The target was coenzyme PQQ synthesis protein D (PqqD) from Zetaproteobacteria.

Target sequence: MALNMSDVVRRNPEIVHSDMDGETVMMSVNEGSYYGLNGVGSQIWELLEQEMSVDAICTELLGHFDVEEEQCRSEVLTFLEEMATSNVIEIA

Starting nanobody, numbered sequentially along the chain: EVQLVESGGGLVQPGRSLTLSCAASGFAISDYKMGWYRQAPGKQRELVAAIARFMSYYADSVKGRFTISRDNAKNSIYLQMNSLRPEDTALYYCARGTSPLDGLIADVWGQGTQVTVSS

The predicted pose of the binder on its target:
Amino acid sequence: MALNMSDVVRRNPEIVHSDMDGETVMMSVNEGSYYGLNGVGSQIWELLEQEMSVDAICTELLGHFDVEEEQCRSEVLTFLEEMATSNVIEIA
Amino acid sequence: EVQLVESGGGLVQPGRSLTLSCAASGFAISDYKMGWYRQAPGKQRELVAAIARFMSYYADSVKGRFTISRDNAKNSIYLQMNSLRPEDTALYYCARGTSPLDGLIADVWGQGTQVTVSS
Repeated sequence: MALNMSDVVRRNPEIVHSDMDGETVMMSVNEGSYYGLNGVGSQIWELLEQEMSVDAICTELLGHFDVEEEQCRSEVLTFLEEMATSNVIEIA
Repeated sequence: EVQLVESGGGLVQPGRSLTLSCAASGFAISDYKMGWYRQAPGKQRELVAAIARFMSYYADSVKGRFTISRDNAKNSIYLQMNSLRPEDTALYYCARGTSPLDGLIADVWGQGTQVTVSS
């Protein structure tokens, strides 16, 4: 699923999750799928406690990490597209 | 030359743990999605776990028991297998791919390492 910087994303409410030492474990109730997020992925998940645009997510990460803006944009898009394909997040 | 070499398989009793390792050469694992497949006798090969930069996937049959991880400095991935059951008996393959994480299609395979869970 392709995303743009202006797209707004939100957590799929049917995902059950748990935080363990900065990593997130997630399970889809309907599909039985099981996923893990590492440190950066978990931070993005925490930001999505409220729906956010892709651009807003990148802005928050640039404030916390020493990364180049274009690299941040590319990696966040790739990650969010993976999450959307896995039905972990939705386009609002 | 692109290669994947698995190790760590063996014979273990039910309820015990094993760690599988896969050393990659000829490419950087950080540039790819990586995974573990397994094939039991008479069965089709199935994706067990896969890992991308920020996210990992696990088959329903192993959730909560298996953990995939990567170490970019050692160019290796690992599969920690806890609470092993007889049905986990299989030849386990390391794989490199580029498809969606929950349906990883491999373009490079290792030779496999045998895991046998039996009392």

All structures and outcomes were computed, so prediction rather than an assay decided each comparison.

## Mutant 1: P100N

For the binder in complex with the target, P100N was predicted to be an affinity-reducing change. In the parent, Pro100 of CDR3 only grazed the target's Glu82 and Thr85, and the mutant could not be placed reliably. Such light contacts explained little, although proline may have helped by restraining the loop. The starting design remained the parent.

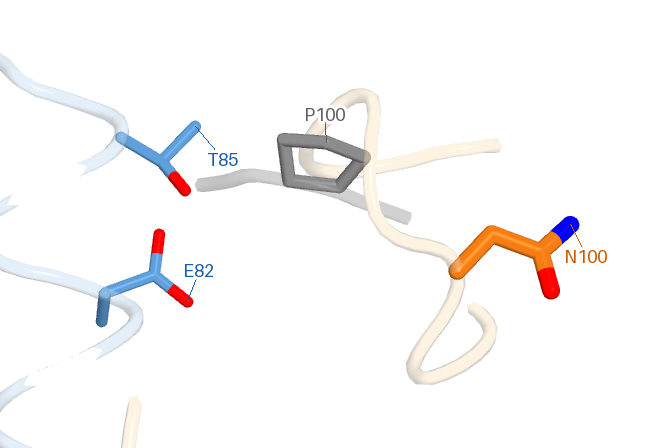
P100N laid onto the parent's pose, with the old side chain in gray, the new one in orange and the target's Glu82 and Thr85 in blue. Only one of the repeated predictions is pictured each time, with dashes for its possible hydrogen bonds; only those that persist from model to model count as bonds in the text.

## Mutant 2: R53H

Under R53H, predicted affinity for the target went down. Arg53 in CDR2 had lain against the target's Glu75 and formed a salt bridge with it, while its backbone hydrogen-bonded to the target's Asn38. Histidine gave no dependable model of the complex and was not kept. Being shorter and mostly uncharged, it was probably a poor partner for the glutamate.

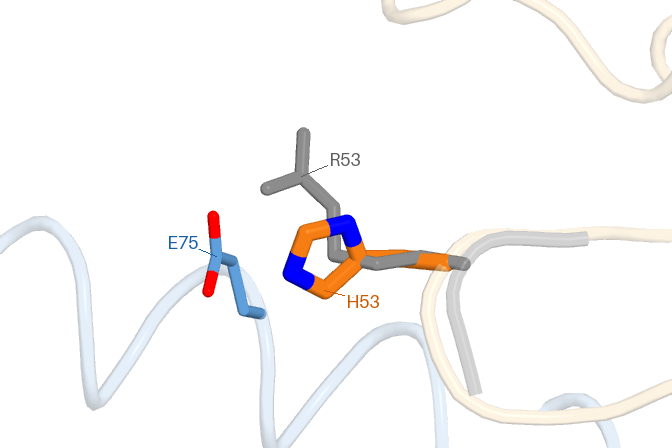
R53H beside the target's Glu75.

## Mutant 3: R53N and M55W

Once the binder acquired R53N and M55W, the complex was expected to be less stable. Asparagine removed the charge that had paired with the target's Glu75, while tryptophan added bulk where the binder's Met55 had nestled against the target's Tyr35, Leu37 and Phe79. The binding geometry became uncertain, and either substitution could have been responsible. Neither was retained.

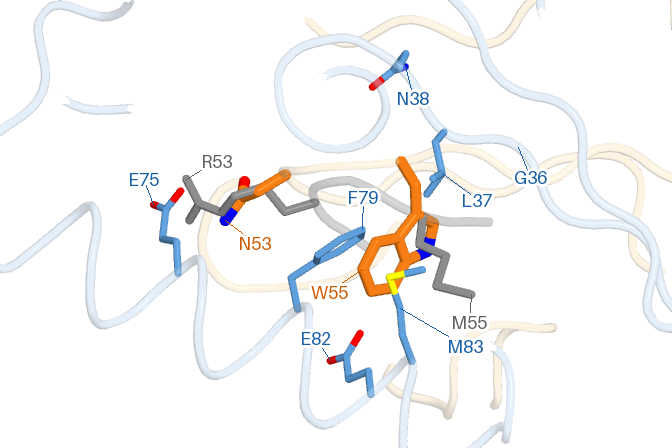
R53N and M55W with target residues including Leu37, Asn38, Glu75 and Phe79.

## Mutant 4: S56T and D102T

When the binder carried S56T and D102T, its computed affinity for the target fell. Ser56 in CDR2 had shared a backbone hydrogen bond with the target's Gly36, whereas Asp102 in CDR3 had only brushed the target's Tyr35. Two β-branched residues may have disturbed the local backbone, but no trustworthy complex emerged and their effects could not be separated. Both were dropped.

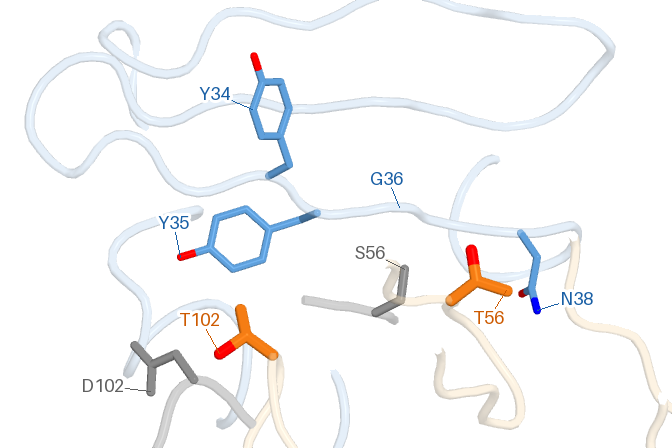
S56T and D102T with the target's Tyr34, Tyr35, Gly36 and Asn38.

## Mutant 5: R53K

With R53K in place, modelled binding was stronger than for the parent. Lysine preserved the salt bridge and packing with the target's Glu75, along with the backbone hydrogen bond to its Asn38. The binder's neighbouring Phe54 now reached that glutamate too, suggesting that a slimmer cation left more room for the ring. R53K was carried forward into the new parent.

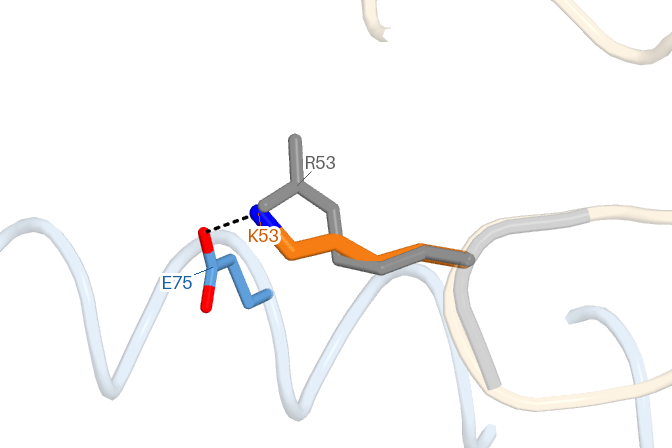
R53K beside the target's Glu75.

## Mutant 6: F54N

F54N was predicted to be a strongly affinity-reducing change. Phe54 in CDR2 had rested against the target's Asn38, Val40, Glu75 and Phe79, with a main-chain hydrogen bond to the first of these. The mutant had no well-defined placement, plausibly because a small polar amide could not cover the partly hydrophobic surface beneath the ring. Phenylalanine was retained.

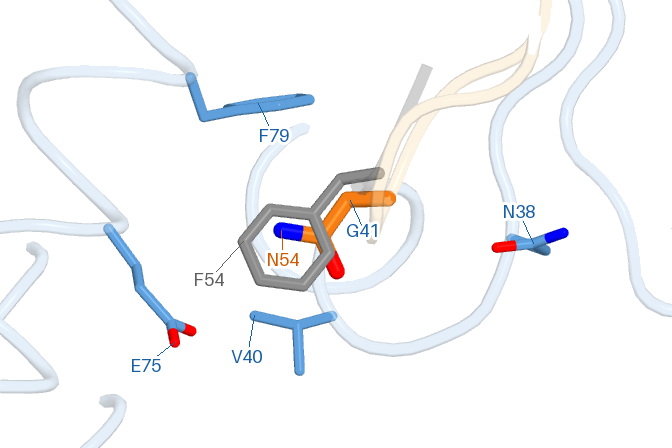
F54N among the target's Asn38, Val40, Gly41, Glu75 and Phe79.

## Mutant 7: M55Q

Under M55Q, computed affinity went down sharply. In this parent, Met55 contacted the target's Tyr35, Leu37, Phe79, Glu82 and Met83, spanning a strand and a helix. Glutamine, though similar in length, yielded no reliable complex and was discarded. The likely cost was burying a polar amide in largely nonpolar surroundings.

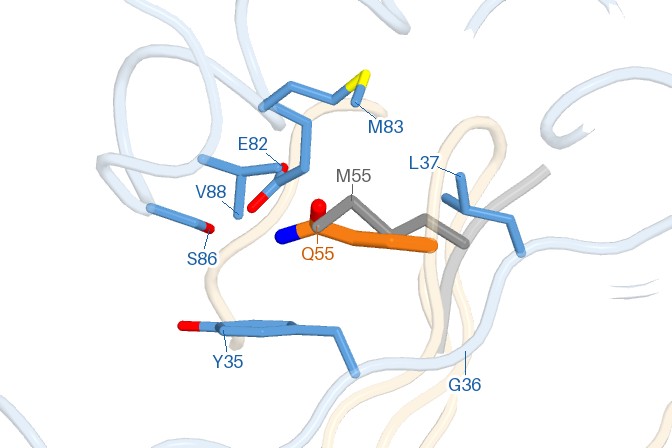
M55Q laid onto the parent's pose, near the target's Tyr35, Leu37, Glu82 and Met83.

## Mutant 8: S56D

After the binder acquired S56D, the complex was predicted to be far less stable. The parent's Ser56 had paired with the target's Gly36 through the backbone, but the mutant's position on the target was unresolved. A carboxylate so near a strand edge may have been hard to desolvate or repelled by carbonyl oxygens. Serine stayed.

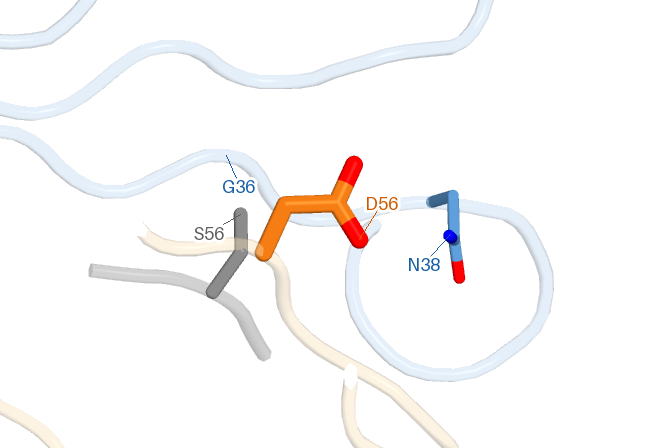
S56D beside the target's Gly36 and Asn38.

## Mutant 9: Y58V and D102F

When the binder carried Y58V and D102F, its expected affinity fell steeply. Tyr58 in CDR2 had met the target's Tyr34 through both packing and a backbone hydrogen bond, and this parent's Asp102 had hydrogen-bonded to the target's Tyr35. No convincing arrangement was found for the mutant. Lost aromatic surface at one site or a lost polar partner at the other could have accounted for this, and the pair was set aside.

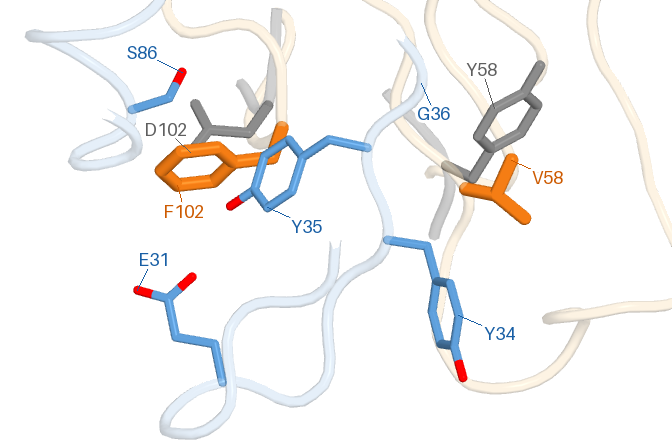
Y58V and D102F with the target's Glu31, Tyr34, Tyr35, Gly36 and Ser86.

## Mutant 10: S99G

With S99G in place, predicted binding was stronger than for the parent. Ser99 in CDR3 had made no persistent contact with the target, and glycine only skimmed the target's Glu82. The contacts therefore did not explain the gain, though glycine may have let the loop adopt a more comfortable conformation. S99G joined R53K in the parent.

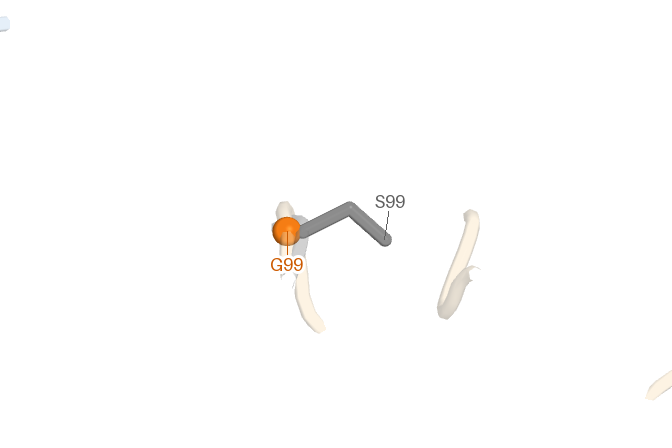
S99G, with no target residue near enough to be drawn.

## Mutant 11: K33T and S56I

The combination of K33T and S56I was computed to be strongly affinity-reducing. Lys33 in CDR1 had formed a salt bridge with the target's Glu82, which threonine could not reproduce, and isoleucine put a branched hydrocarbon where the binder's backbone had met the target's Gly36. The complex could not be modelled with confidence. Lost charge and crowding were both plausible causes, and neither substitution was kept.

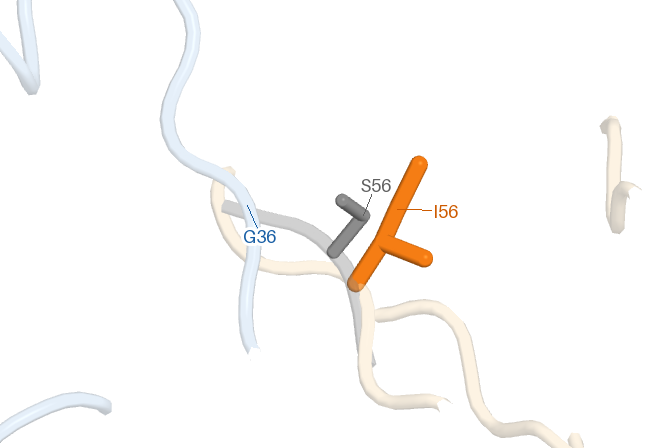
S56I beside the target's Gly36.

## Mutant 12: S56T and L101V

Under S56T and L101V, modelled affinity went down markedly. Locally, little seemed amiss: the binder's Thr56 kept the backbone pairing with the target's Gly36 and added a side-chain hydrogen bond to it. Val101, like the leucine before it in CDR3, engaged the target's Glu82 by packing and a backbone hydrogen bond, and the loop gained contacts with the target's Tyr35 and Thr85.

The binder's Met55, however, lost contact with the target's Phe79 and Met83. That hydrophobic packing may have mattered more than the additions, though its loss could not be assigned to either substitution. The parent was unchanged.

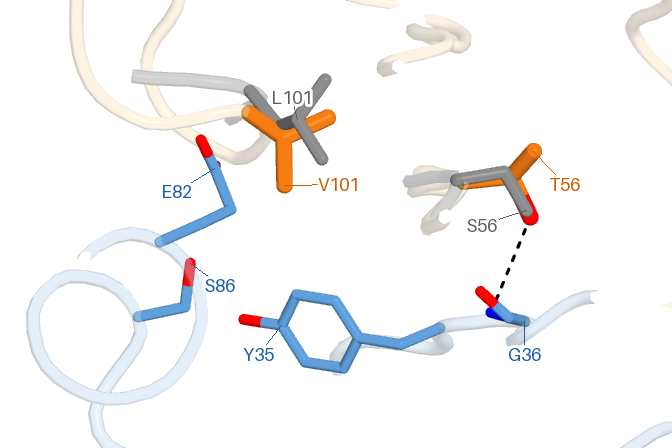
S56T and L101V with the target's Tyr35, Gly36, Glu82 and Ser86.

## Mutant 13: M55H

Once the binder acquired M55H, the complex was expected to be much less stable. Methionine had fitted among the target's Tyr35, Leu37, Phe79 and Met83, whereas histidine left the binder without a credible placement. A rigid, polar ring presumably suited this hydrophobic patch less well than a flexible thioether, and it was not adopted.

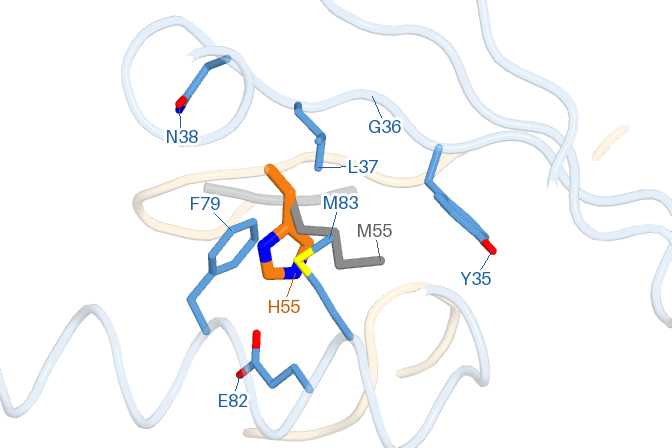
M55H among target residues including Tyr35, Leu37, Phe79 and Met83.

## Mutant 14: M55Y

When the binder carried M55Y, its predicted affinity fell a long way. Tyrosine still contacted the target's Leu37 and Phe79 but gave up its Tyr35 and Met83, instead leaning on and hydrogen-bonding to its Glu82. That glutamate lost its salt bridge with the binder's Lys33 and its hydrogen bond from the binder's Leu101 backbone, while the binder's Phe54 no longer rested on the target's Asn38.

New CDR3 contacts with the target's Tyr35, Met83 and Thr85 did not compensate. The larger ring appeared to fit only by rearranging its neighbours, and methionine was retained.

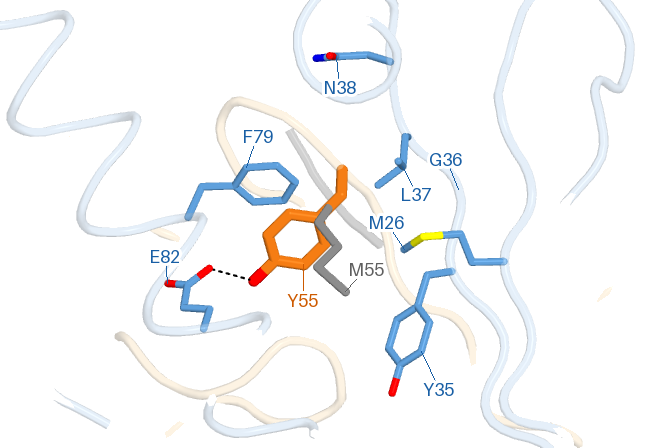
M55Y among target residues including Tyr35, Leu37, Phe79 and Glu82.

## Mutant 15: L101I and D102N

With L101I and D102N in place, computed binding was stronger than for the parent. The binder's Ile101 preserved the packing and backbone hydrogen bond with the target's Glu82. Where the parent's Asp102 had scarcely reached the target's Tyr35, asparagine lay against it and formed a hydrogen bond, and the binder's Pro100 settled onto the target's Thr85. CDR3 thus seemed better seated, although neither substitution could be credited alone. Both were carried forward.

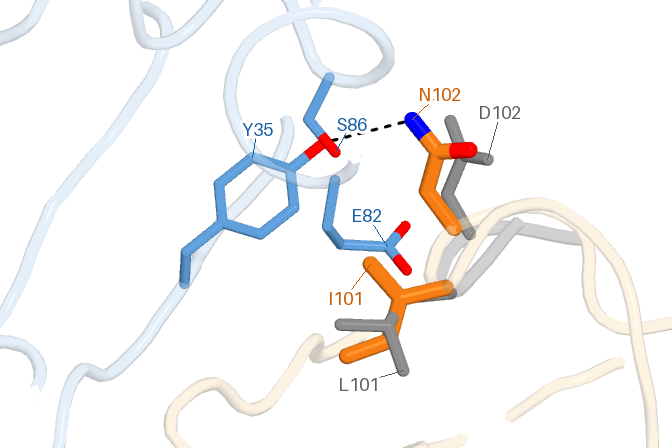
L101I and D102N with the target's Tyr35, Glu82 and Ser86.

## Mutant 16: S56T

On its own, S56T was predicted to be an affinity-reducing change. In this parent, Ser56 bonded to the backbone of the target's Gly36 through both its main chain and its hydroxyl, and threonine did the same. The contacts offered no explanation, but the extra methyl group may have been awkward where the two backbones ran close together. Serine was kept.

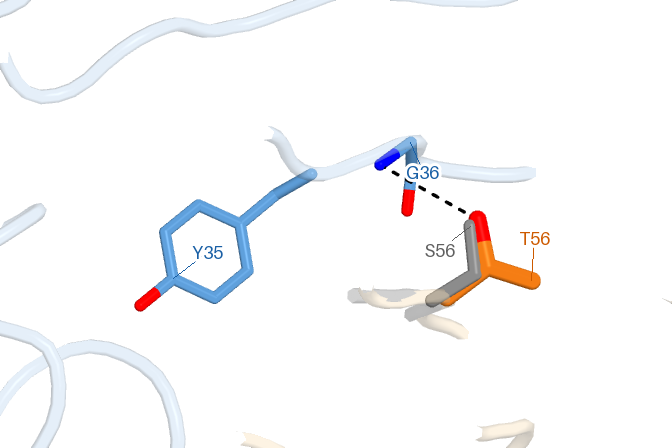
S56T beside the target's Tyr35 and Gly36.

## Mutant 17: N102R

Under N102R, predicted affinity held roughly steady. Arginine surrendered the asparagine's hydrogen bond and packing with the target's Tyr35, and instead formed a salt bridge with the target's Glu31 and a hydrogen bond to the backbone of its Thr85. The longer side chain apparently traded one set of interactions for another of similar worth. Asn102 remained in the parent.

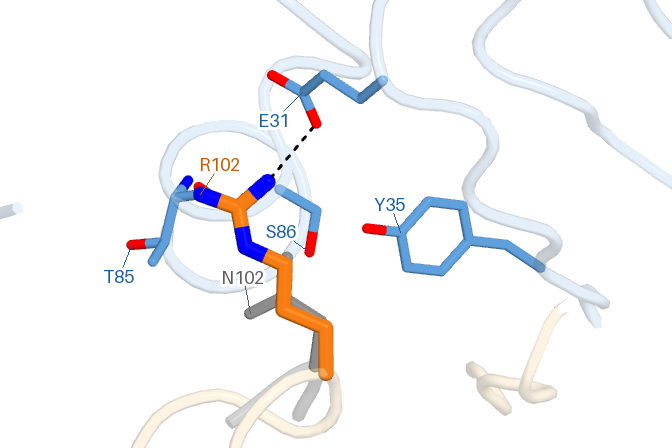
N102R with the target's Glu31, Tyr35, Thr85 and Ser86.

## Mutant 18: F54G and I101V

After the binder acquired F54G and I101V, the modelled complex was far less stable. The binder's Gly54 made only glancing contacts and lacked the phenylalanine's backbone bond with the target's Asn38. Nearby, the binder's Lys53 lost its hydrogen bond to that asparagine and its packing with the target's Glu75, and the binder's Met55 parted from the target's Phe79.

In CDR3, Val101 kept the isoleucine's contacts with the target's Glu82. Removal of the ring was therefore the likelier cause, although it was not tested separately. Neither substitution was retained.

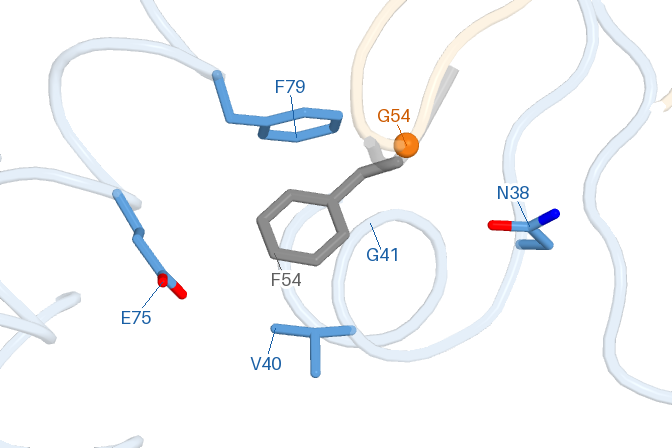
F54G among the target's Asn38, Val40, Gly41, Glu75 and Phe79.

## Mutant 19: S56T and N102S

When the binder carried S56T and N102S, its expected affinity fell. Its Thr56 kept both bonds to the target's Gly36, while its Ser102 touched the target's Tyr35 without the former hydrogen bond. The binder's Ile101 gained contact with that tyrosine, but its Met55 withdrew from the target's Phe79 and Glu82, and its Tyr58 lost packing with the target's Tyr34. Looser CDR2 packing and the missing bond may both have contributed, and the parent stood.

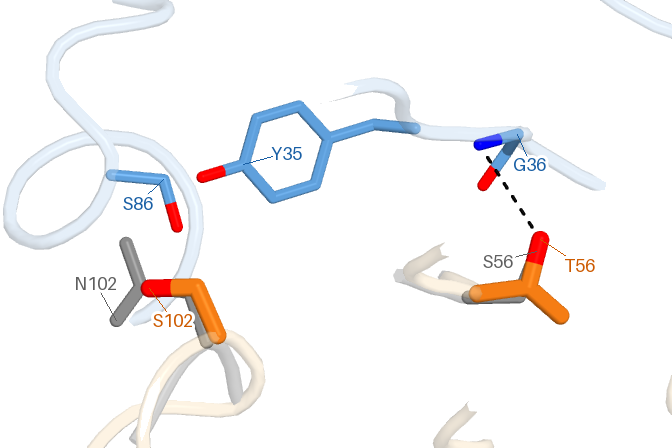
S56T and N102S with the target's Tyr35, Gly36 and Ser86.

## The preferred design and the target's requirements

The best design of the series carried R53K, S99G, L101I and D102N. It was predicted to bind far better than the starting nanobody, and its interface was modelled with confidence.

Final sequence: EVQLVESGGGLVQPGRSLTLSCAASGFAISDYKMGWYRQAPGKQRELVAAIAKFMSYYADSVKGRFTISRDNAKNSIYLQMNSLRPEDTALYYCARGTGPINGLIADVWGQGTQVTVSS

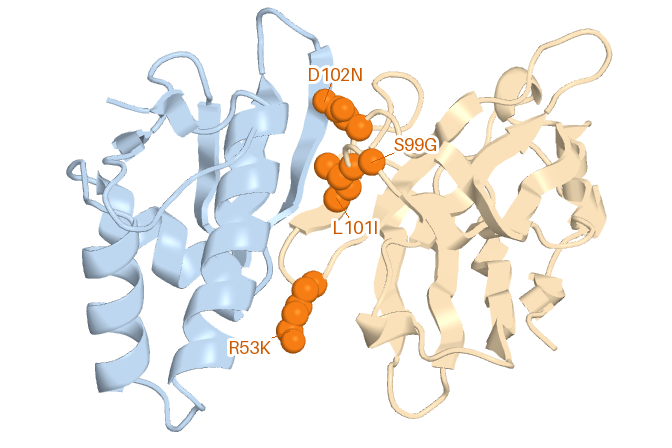
The whole final complex, with the target in pale blue, the binder in pale orange and the side chains that differ from the start as orange spheres.

The predictions favored a binder whose CDR2 paired its backbone with the target's Tyr34, Gly36 and Asn38 while covering the hydrophobic surface between that strand and the helix bearing Phe79. On the binder, this called for a cation at position 53 to meet the target's Glu75, with lysine preferred to arginine, followed by an aromatic phenylalanine at 54, a flexible, nonpolar methionine at 55 and a small serine at 56. The binder's Tyr57, Tyr58 and framework Lys63 lay against the target's Tyr34 and Tyr35, and its Lys33 paired with the target's Glu82, although none of these binder residues was varied alone.

In CDR3, the models favored glycine at 99, proline at 100 and an aliphatic residue at 101 against the target's Glu82. Isoleucine served there alongside either asparagine at 102, bonding to the target's Tyr35, or arginine, reaching its Glu31. The predictions argued against removing the binder's charge at 53 or its ring at 54, placing polar or aromatic side chains at 55, and enlarging 56 even by a methyl group. Mutants that gained contacts elsewhere while loosening the packing at position 55 were still predicted to bind more weakly.